# Nanobody substitutions against a Nitrospirota response regulator

The target is a response regulator from Nitrospirota, possibly a single domain of it.

Target sequence: MKKILIADDEVPIRLLIHSTLESEEYHIIESENGPDTVAKCLEERPDLLILDLMMPGISGEEVCKKVRSDLRTKAIPIIILTGRGKLSENEAKSFDANVYLTKPFSPLELLDCVSKILTRKK

Starting nanobody (the binder), numbered sequentially along the chain: QVQLQESGGGLVQAGGSLRLSCAASGNTFSIFLMGWYRQAPGKERELVASILSLGTTYYADSVKGRFTISRDNAKNTVYLQMNSLKPEDTAVYYCAALSLDRLPVRISPLGDFNYWGQGTQVTVSS

In silico complex, binder last:
Amino acid sequence: MKKILIADDEVPIRLLIHSTLESEEYHIIESENGPDTVAKCLEERPDLLILDLMMPGISGEEVCKKVRSDLRTKAIPIIILTGRGKLSENEAKSFDANVYLTKPFSPLELLDCVSKILTRKK
Amino acid sequence: QVQLQESGGGLVQAGGSLRLSCAASGNTFSIFLMGWYRQAPGKERELVASILSLGTTYYADSVKGRFTISRDNAKNTVYLQMNSLKPEDTAVYYCAALSLDRLPVRISPLGDFNYWGQGTQVTVSS
């Protein structure tokens, strides 16, 4: 069973993502702020982090940096959710995330993306 | 790696139809999005149509209602059915794919493709 951490401070978005990914194959963990997200990455060691950049506390950029800097969490795949036009190509390269998904996105597109990332061979 | 091979181009009279095919090989499981671009002489390459692995489609305004993109997952092949062709559709058509085997990637509604085919010529005569 794969463990997925959803980090987004907007309740409707977290509920949409949670219901989309709900399955017998996935265990969903939620966070609504940056510091809690970092703590849960260390504590729960998820197989995937779905991260919104706009959360209270530390930014999603800082969350990425913290996750990538610790040997225990640096290999966790990260999907960043971003608004249309909110992230330039240069900014995206600086985050060291794996996938940048532009809102709005369809539930089925997210599900397919998650499946492909979790089954990817290194 | 993903390799893309186009076929089906050619010469056709205005009002006619043509079907392009793009066969994908290699690490095809990781393909998230496939599409067709075209480039007319002296013009920039433009997205014509795209399709996600689950079937959701996008079309450029200039081809809506005339072109249909579809896929056959068993053959790892994407098709572009082009009907009611106009001389303005004359271009080299390129197959493209966004695959998650090469990270990082940026996924957007219009695609951000990281693999390309060699192109196939479509010529529409009046």

All structures, contacts and effects on binding described here are computational predictions, not measurements.

## 1. I107T

Once I107T is introduced, the nanobody is predicted to become a much weaker binder. In the parent (the best design so far), CDR3 residue Ile107 rests against the target's Val99 and Leu101 and forms backbone hydrogen bonds with its Tyr100 and Thr102. The mutant has no reliable pose. Threonine keeps the β-branch but is smaller and polar, so it probably covers this hydrophobic patch poorly.

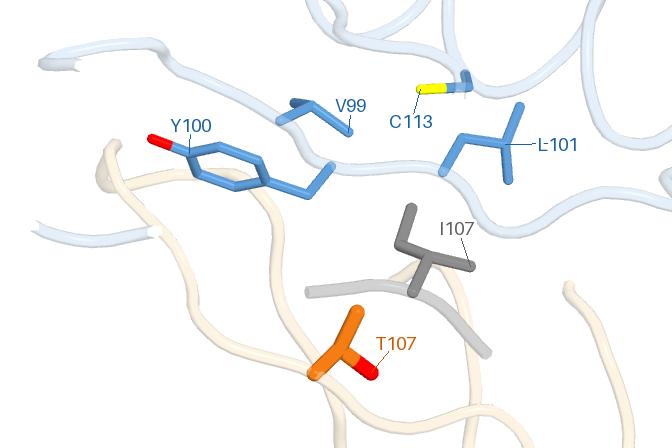
I107T overlaid on the parent's pose, with the old side chain in gray, the new one in orange and target Val99, Tyr100, Leu101 and Cys113 in blue. Only one of the repeated predictions is pictured each time, with dashes for its possible hydrogen bonds; only those that persist from model to model count as bonds in the text.

## 2. D101T

Our calculations indicate that D101T disfavors complex formation. Asp101 in CDR3 only grazes the target's Arg120, yet the mutant cannot be placed with confidence. So light a contact explains little, although the negative charge may help near the arginine.

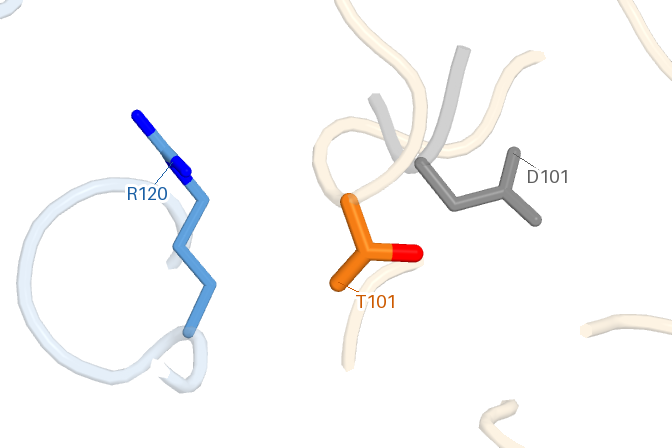
D101T with target Arg120.

## 3. S108Q

The complex bearing S108Q is likely no different in strength from the parent's. Serine and glutamine both merely brush the target's Thr102 from this CDR3 position, so the longer side chain appears to find nothing new. Ser108 stays.

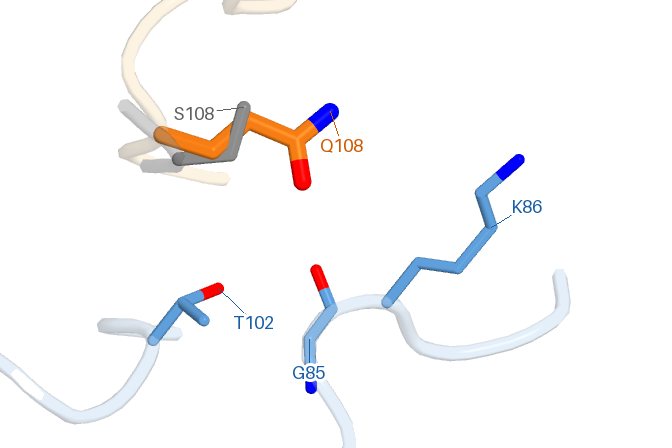
S108Q with target Gly85, Lys86 and Thr102.

## 4. L52T + L54F + P104F

L52T + L54F + P104F in the binder greatly weakens predicted binding. In the parent's CDR2, Leu52 lies against the target's Glu109, and Leu54 against its Leu108 and Asp112. Pro104 in CDR3 skims target Ala97, Asn98 and Tyr100. No dependable pose emerges. Reshaped CDR2 packing or the loss of a loop-stiffening proline could be responsible, but the effects cannot be separated.

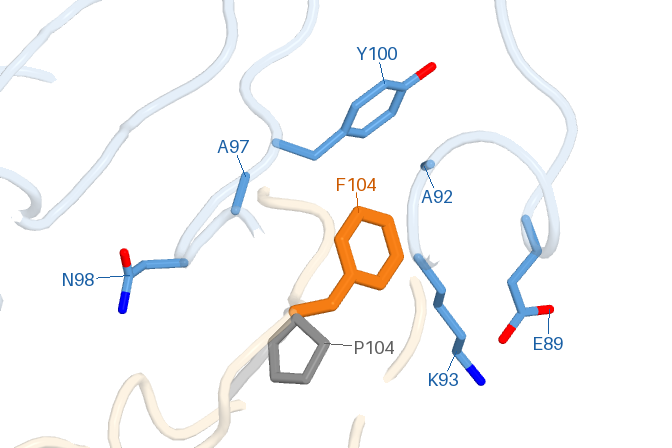
P104F with target Glu89, Ala92, Lys93, Ala97, Asn98 and Tyr100.

## 5. V105L

If V105L were made, binding would probably be severely compromised. Val105 in CDR3 pairs its backbone with the target's Asn98 and Tyr100 while its side chain meets target Val99. With leucine, the binding mode becomes uncertain. Valine's compact, β-branched shape favors an extended backbone, and leucine may fit this strand-like pairing less well.

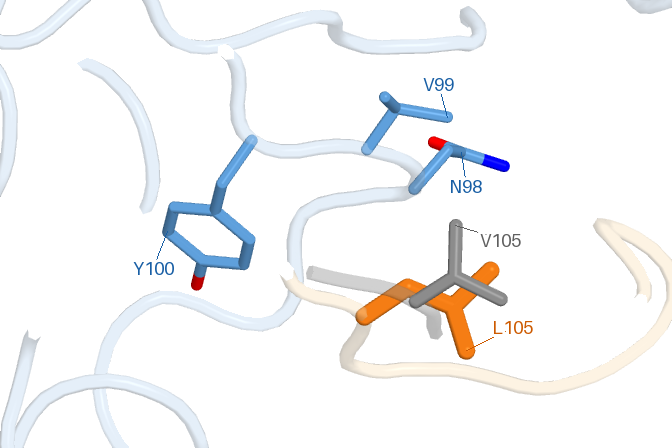
V105L with target Asn98, Val99 and Tyr100.

## 6. S30F

The S30F mutant should bind more avidly than the parent. Ser30 in CDR1 hardly reaches the target's Lys116, whereas Phe30 lies across Lys116, Thr119 and Arg120. Lysine and arginine have long aliphatic stems that plausibly give the ring a surface to cover. Backbone hydrogen bonds also appear from binder Ile31 to target Lys116 and from binder Asp101 to target Arg120. This mutant becomes the parent.

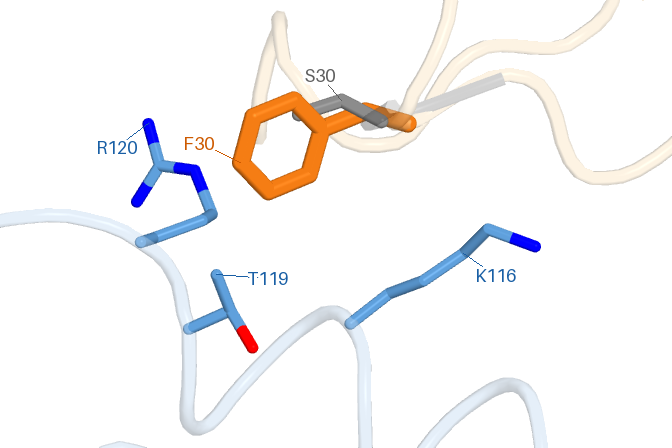
S30F with target Lys116, Thr119 and Arg120.

## 7. L54R + V105L + R106Y

With L54R + V105L + R106Y, the nanobody is expected to become a far weaker binder. The substitutions affect Leu54, beside the target's Leu108 and Asp112, the backbone-paired Val105, and CDR3 residue Arg106, which contacts target Tyr100 and hydrogen-bonds to the backbone of target Leu87. The mutant gives no convincing pose. V105L was damaging alone and may be enough to explain this, leaving the other two unjudged.

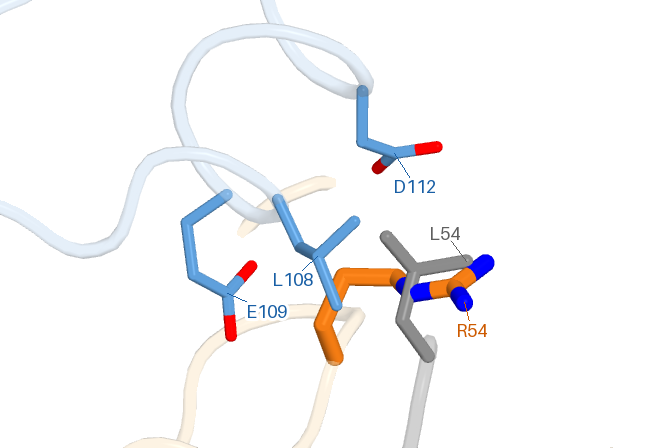
L54R with target Leu108, Glu109 and Asp112.

## 8. F29L + P104F + I107P

Our calculations indicate that F29L + P104F + I107P strongly disfavors complex formation. In the parent, Phe29 in CDR1 covers the target's Lys116 and Thr119, Pro104 leans on target Asn98, and Ile107 pairs with the target's strand. The mutant's position is unresolved. Proline has no backbone NH to donate, which makes I107P a plausible culprit, though it is not isolated here.

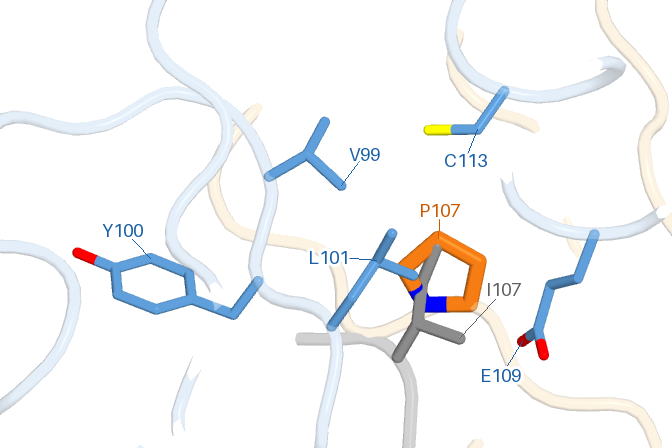
I107P with target Val99, Tyr100, Leu101, Glu109 and Cys113.

## 9. R106Y

The complex bearing R106Y is likely about as tight as the parent's. Tyrosine keeps the contact with the target's Tyr100 and reaches its Ala92, but gives up arginine's hydrogen bond to the target Leu87 backbone. The backbone bond from binder Ile31 to target Lys116 also disappears. The added packing may roughly offset these losses, and the parent keeps Arg106.

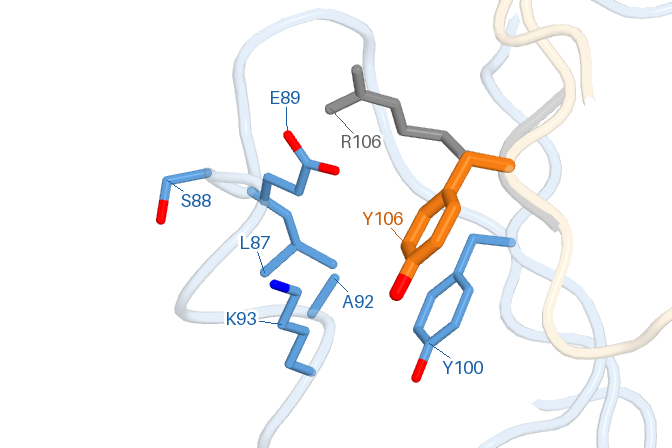
R106Y with target Leu87, Ser88, Glu89, Ala92, Lys93 and Tyr100.

## 10. S53W

S53W in the binder weakens computed binding. Ser53 in CDR2 hydrogen-bonds to the target's Asp112 and Lys116, while tryptophan makes only glancing contact with them. A small hydroxyl seems to suit these charged partners better than a bulky ring.

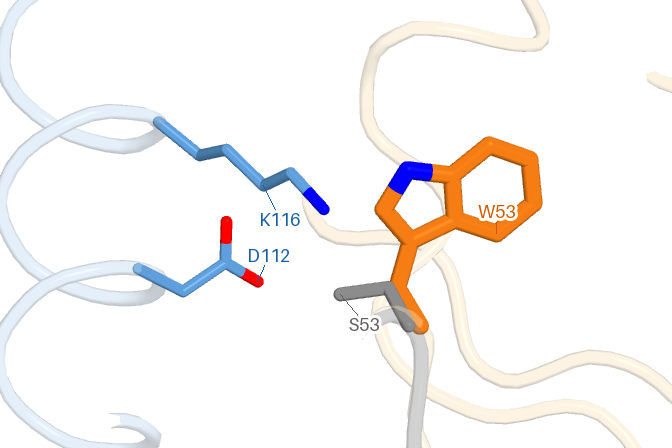
S53W with target Asp112 and Lys116.

## 11. F30S + L103Y + L110R

If F30S + L103Y + L110R were made, binding would probably be badly compromised. Ser30 again only grazes the target's Lys116. In CDR3, Leu103 contacts target Asn98, Ile117 and Arg120, and tyrosine exchanges Ile117 for Val99. Position 110, also in CDR3, holds no stable contact with either side chain.

Elsewhere, binder Leu100 loses target Ile117, Phe29 loses target Thr119, and Ile31 loses its bond to target Lys116. In return, binder Phe29 gains a backbone bond to Lys116 and Ile107 reaches target Cys113. Undoing S30F probably accounts for part of the decline, and uncovering the hydrophobic Ile117 may add to it.

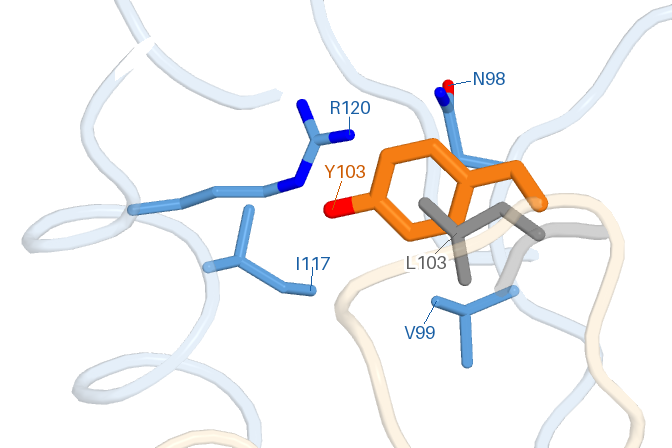
L103Y with target Asn98, Val99, Ile117 and Arg120.

## 12. F32I

The F32I mutant should bind less avidly than the parent. Phe32 in CDR1 sits against Glu109, Asp112 and Cys113 of a target helix, whereas isoleucine just brushes Glu109, Asp112 and Lys116. Binder Leu100 loses target Lys116, and hydrogen bonds from binder Asp101 and Arg106 vanish. New contacts from binder Phe29 and Ile107 do not appear to compensate, suggesting that the site needs the ring's breadth.

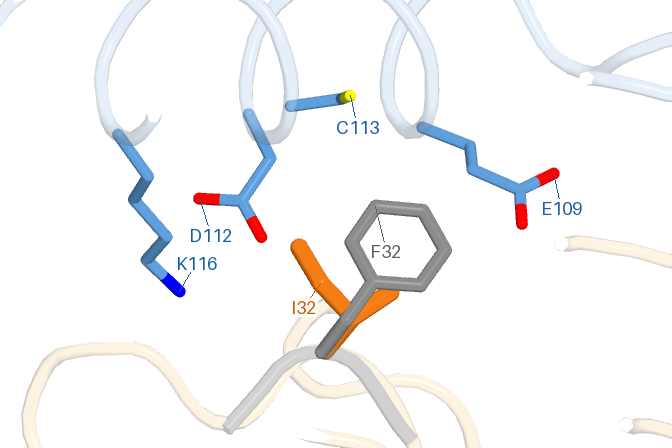
F32I with target Glu109, Asp112, Cys113 and Lys116.

## 13. L52F + D101N + P104G

Once L52F + D101N + P104G is introduced, the nanobody is predicted to bind far more weakly. The parent's Leu52 contacts the target's Glu109, Asp101 makes a backbone bond to target Arg120, and Pro104 rests on target Asn98. The mutant has no trustworthy pose. Asparagine removes a charge, as threonine did, and glycine may loosen CDR3, but no single substitution can be blamed from this result.

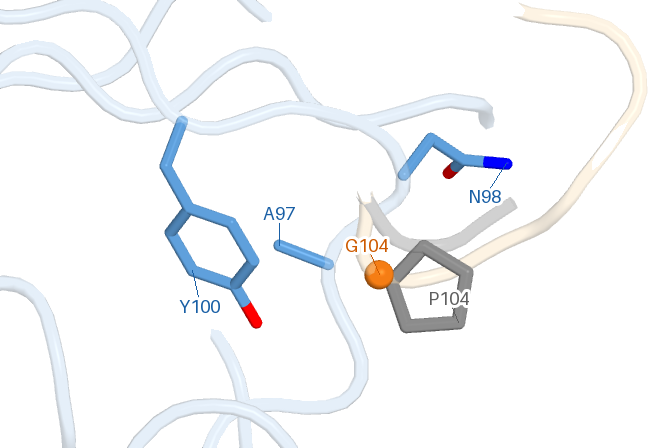
P104G with target Ala97, Asn98 and Tyr100.

## 14. L54T + L100I + L103V

Our calculations indicate that L54T + L100I + L103V heavily disfavors complex formation. Leu100 in CDR3 nestles against the target's Cys113, Lys116 and Ile117, with a backbone bond to its Arg120. Leu103 shares target Ile117, and Leu54 covers target Leu108. All three become β-branched, and no clear pose remains. Together, the shorter or differently shaped side chains may fail to fill the leucines' places.

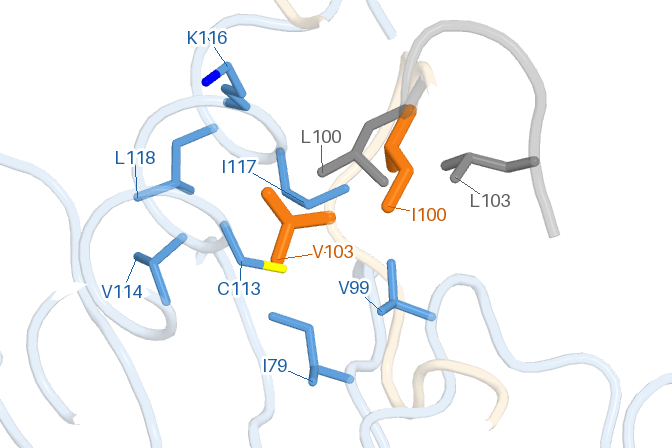
L103V and L100I overlaid on the parent's pose, with target residues including Val99, Cys113, Lys116 and Ile117.

## 15. F30G

The complex bearing F30G is likely much looser than the parent's. Glycine gives up the ring's contacts with the target's Thr119 and Arg120 and scarcely meets its Lys116. Binder Asp101 also loses its bond to Arg120, and Pro104 its contact with target Asn98. As with serine, a small residue at position 30 seems to leave this patch uncovered.

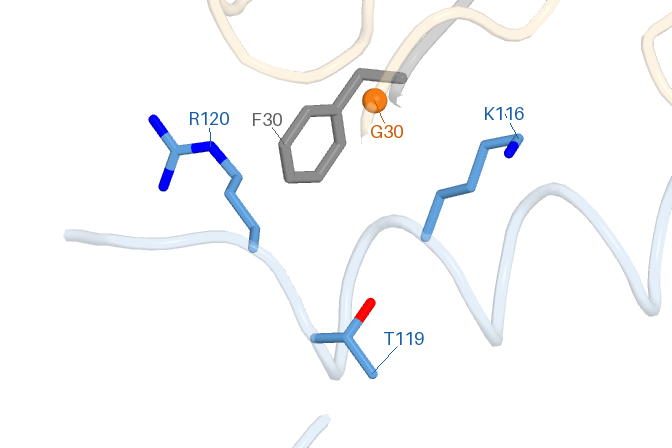
F30G with target Lys116, Thr119 and Arg120.

## 16. F32L + L103V + V105T

F32L + L103V + V105T in the binder sharply weakens modelled binding. It removes the ring over the target's Cys113, shortens the side chain at target Ile117 and adds a hydroxyl where valine meets target Val99. The mutant cannot be positioned reliably. Each change could erode hydrophobic packing, and their shares are unknown.

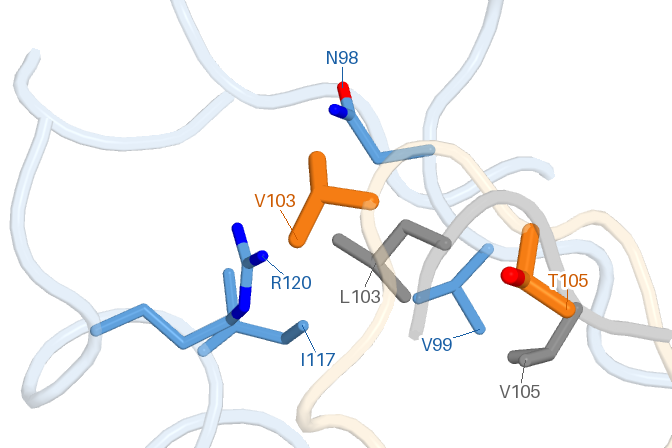
L103V and V105T overlaid on the parent's pose, with target Asn98, Val99, Ile117 and Arg120.

## 17. L52F

If L52F were made alone, binding would probably be improved. Both leucine and phenylalanine lie against the target's Glu109, so the contacts do not explain the gain, though the ring may cover the glutamate's stem more fully. The loss in mutant 13 therefore points to its CDR3 substitutions or to the combination. L52F is carried forward.

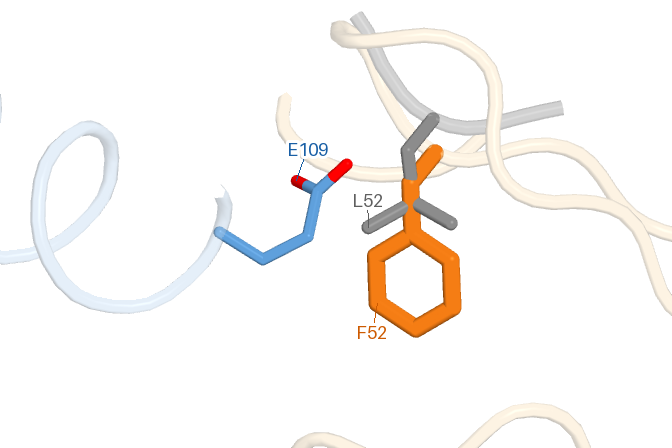
L52F with target Glu109.

## 18. I31L + L54M + R106Y

The I31L + L54M + R106Y mutant should bind more avidly than the parent. In CDR1, Leu31 loses isoleucine's backbone bond to the target's Lys116 and only skims it. Met54 keeps target Leu108 and Asp112 and adds both packing and a backbone bond to target Glu109, which also gains hydrogen bonds from binder Ser53 and Gly55. Tyr106 trades the bond to target Leu87 for a broad contact with Glu89, Ala92, Tyr100 and Thr102.

Flexible methionine may let CDR2 settle around Glu109, and R106Y alone was neutral in an earlier parent, but the gain cannot be assigned to one substitution. All three are kept.

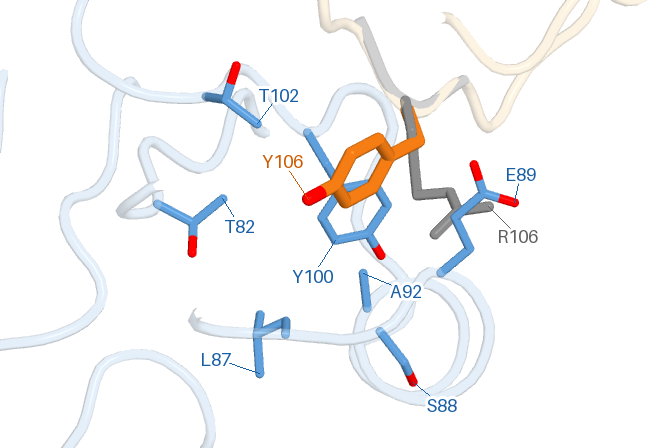
R106Y with target Thr82, Leu87, Ser88, Glu89, Ala92, Tyr100 and Thr102.

## Best design

Mutant 18 is the best overall and carries S30F + I31L + L52F + L54M + R106Y. It has a confidently modelled interface and is predicted to bind far better than the starting nanobody.

Final sequence: QVQLQESGGGLVQAGGSLRLSCAASGNTFFLFLMGWYRQAPGKERELVASIFSMGTTYYADSVKGRFTISRDNAKNTVYLQMNSLKPEDTAVYYCAALSLDRLPVYISPLGDFNYWGQGTQVTVSS

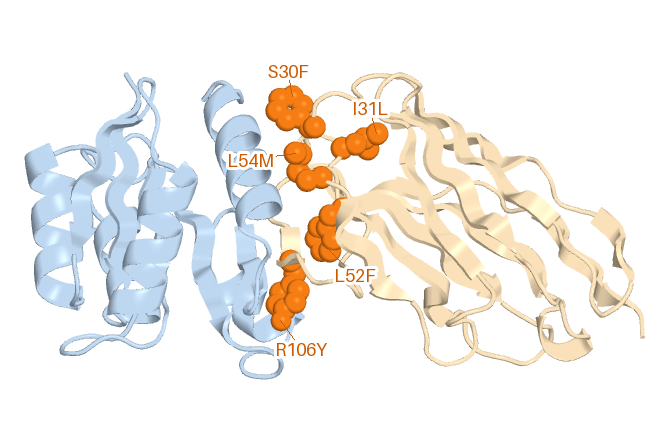
The final complex, with the target in pale blue, the binder in pale orange and side chains that differ from the start as orange spheres.

## What the target wants from a binder

The predictions favor a CDR3 that pairs its backbone with the target from Asn98 to Thr102, with binder Val105 and Ile107 covering the hydrophobic side chains there. Binder position 106 accepts arginine or tyrosine, and 108 serine or glutamine. Binder Leu100 and Leu103 cover target Ile117, and Asp101 is preferred near target Arg120. These leucines and Pro104 are replaced only in combinations, all unfavorable, so their individual importance is uncertain.

Along the target helix from Leu108 to Thr119, the predictions favor phenylalanine at binder positions 30, 32 and 52, and the best design also retains Phe29. Its Ser53, Met54, Gly55 and Thr56 surround target Glu109 with hydrogen bonds, and Met54 also covers target Leu108.

The changes to avoid, by these predictions, are a small residue at binder position 30, loss of the ring at 32, tryptophan at 53, threonine at 101 or 107, and even the conservative-looking leucine at 105.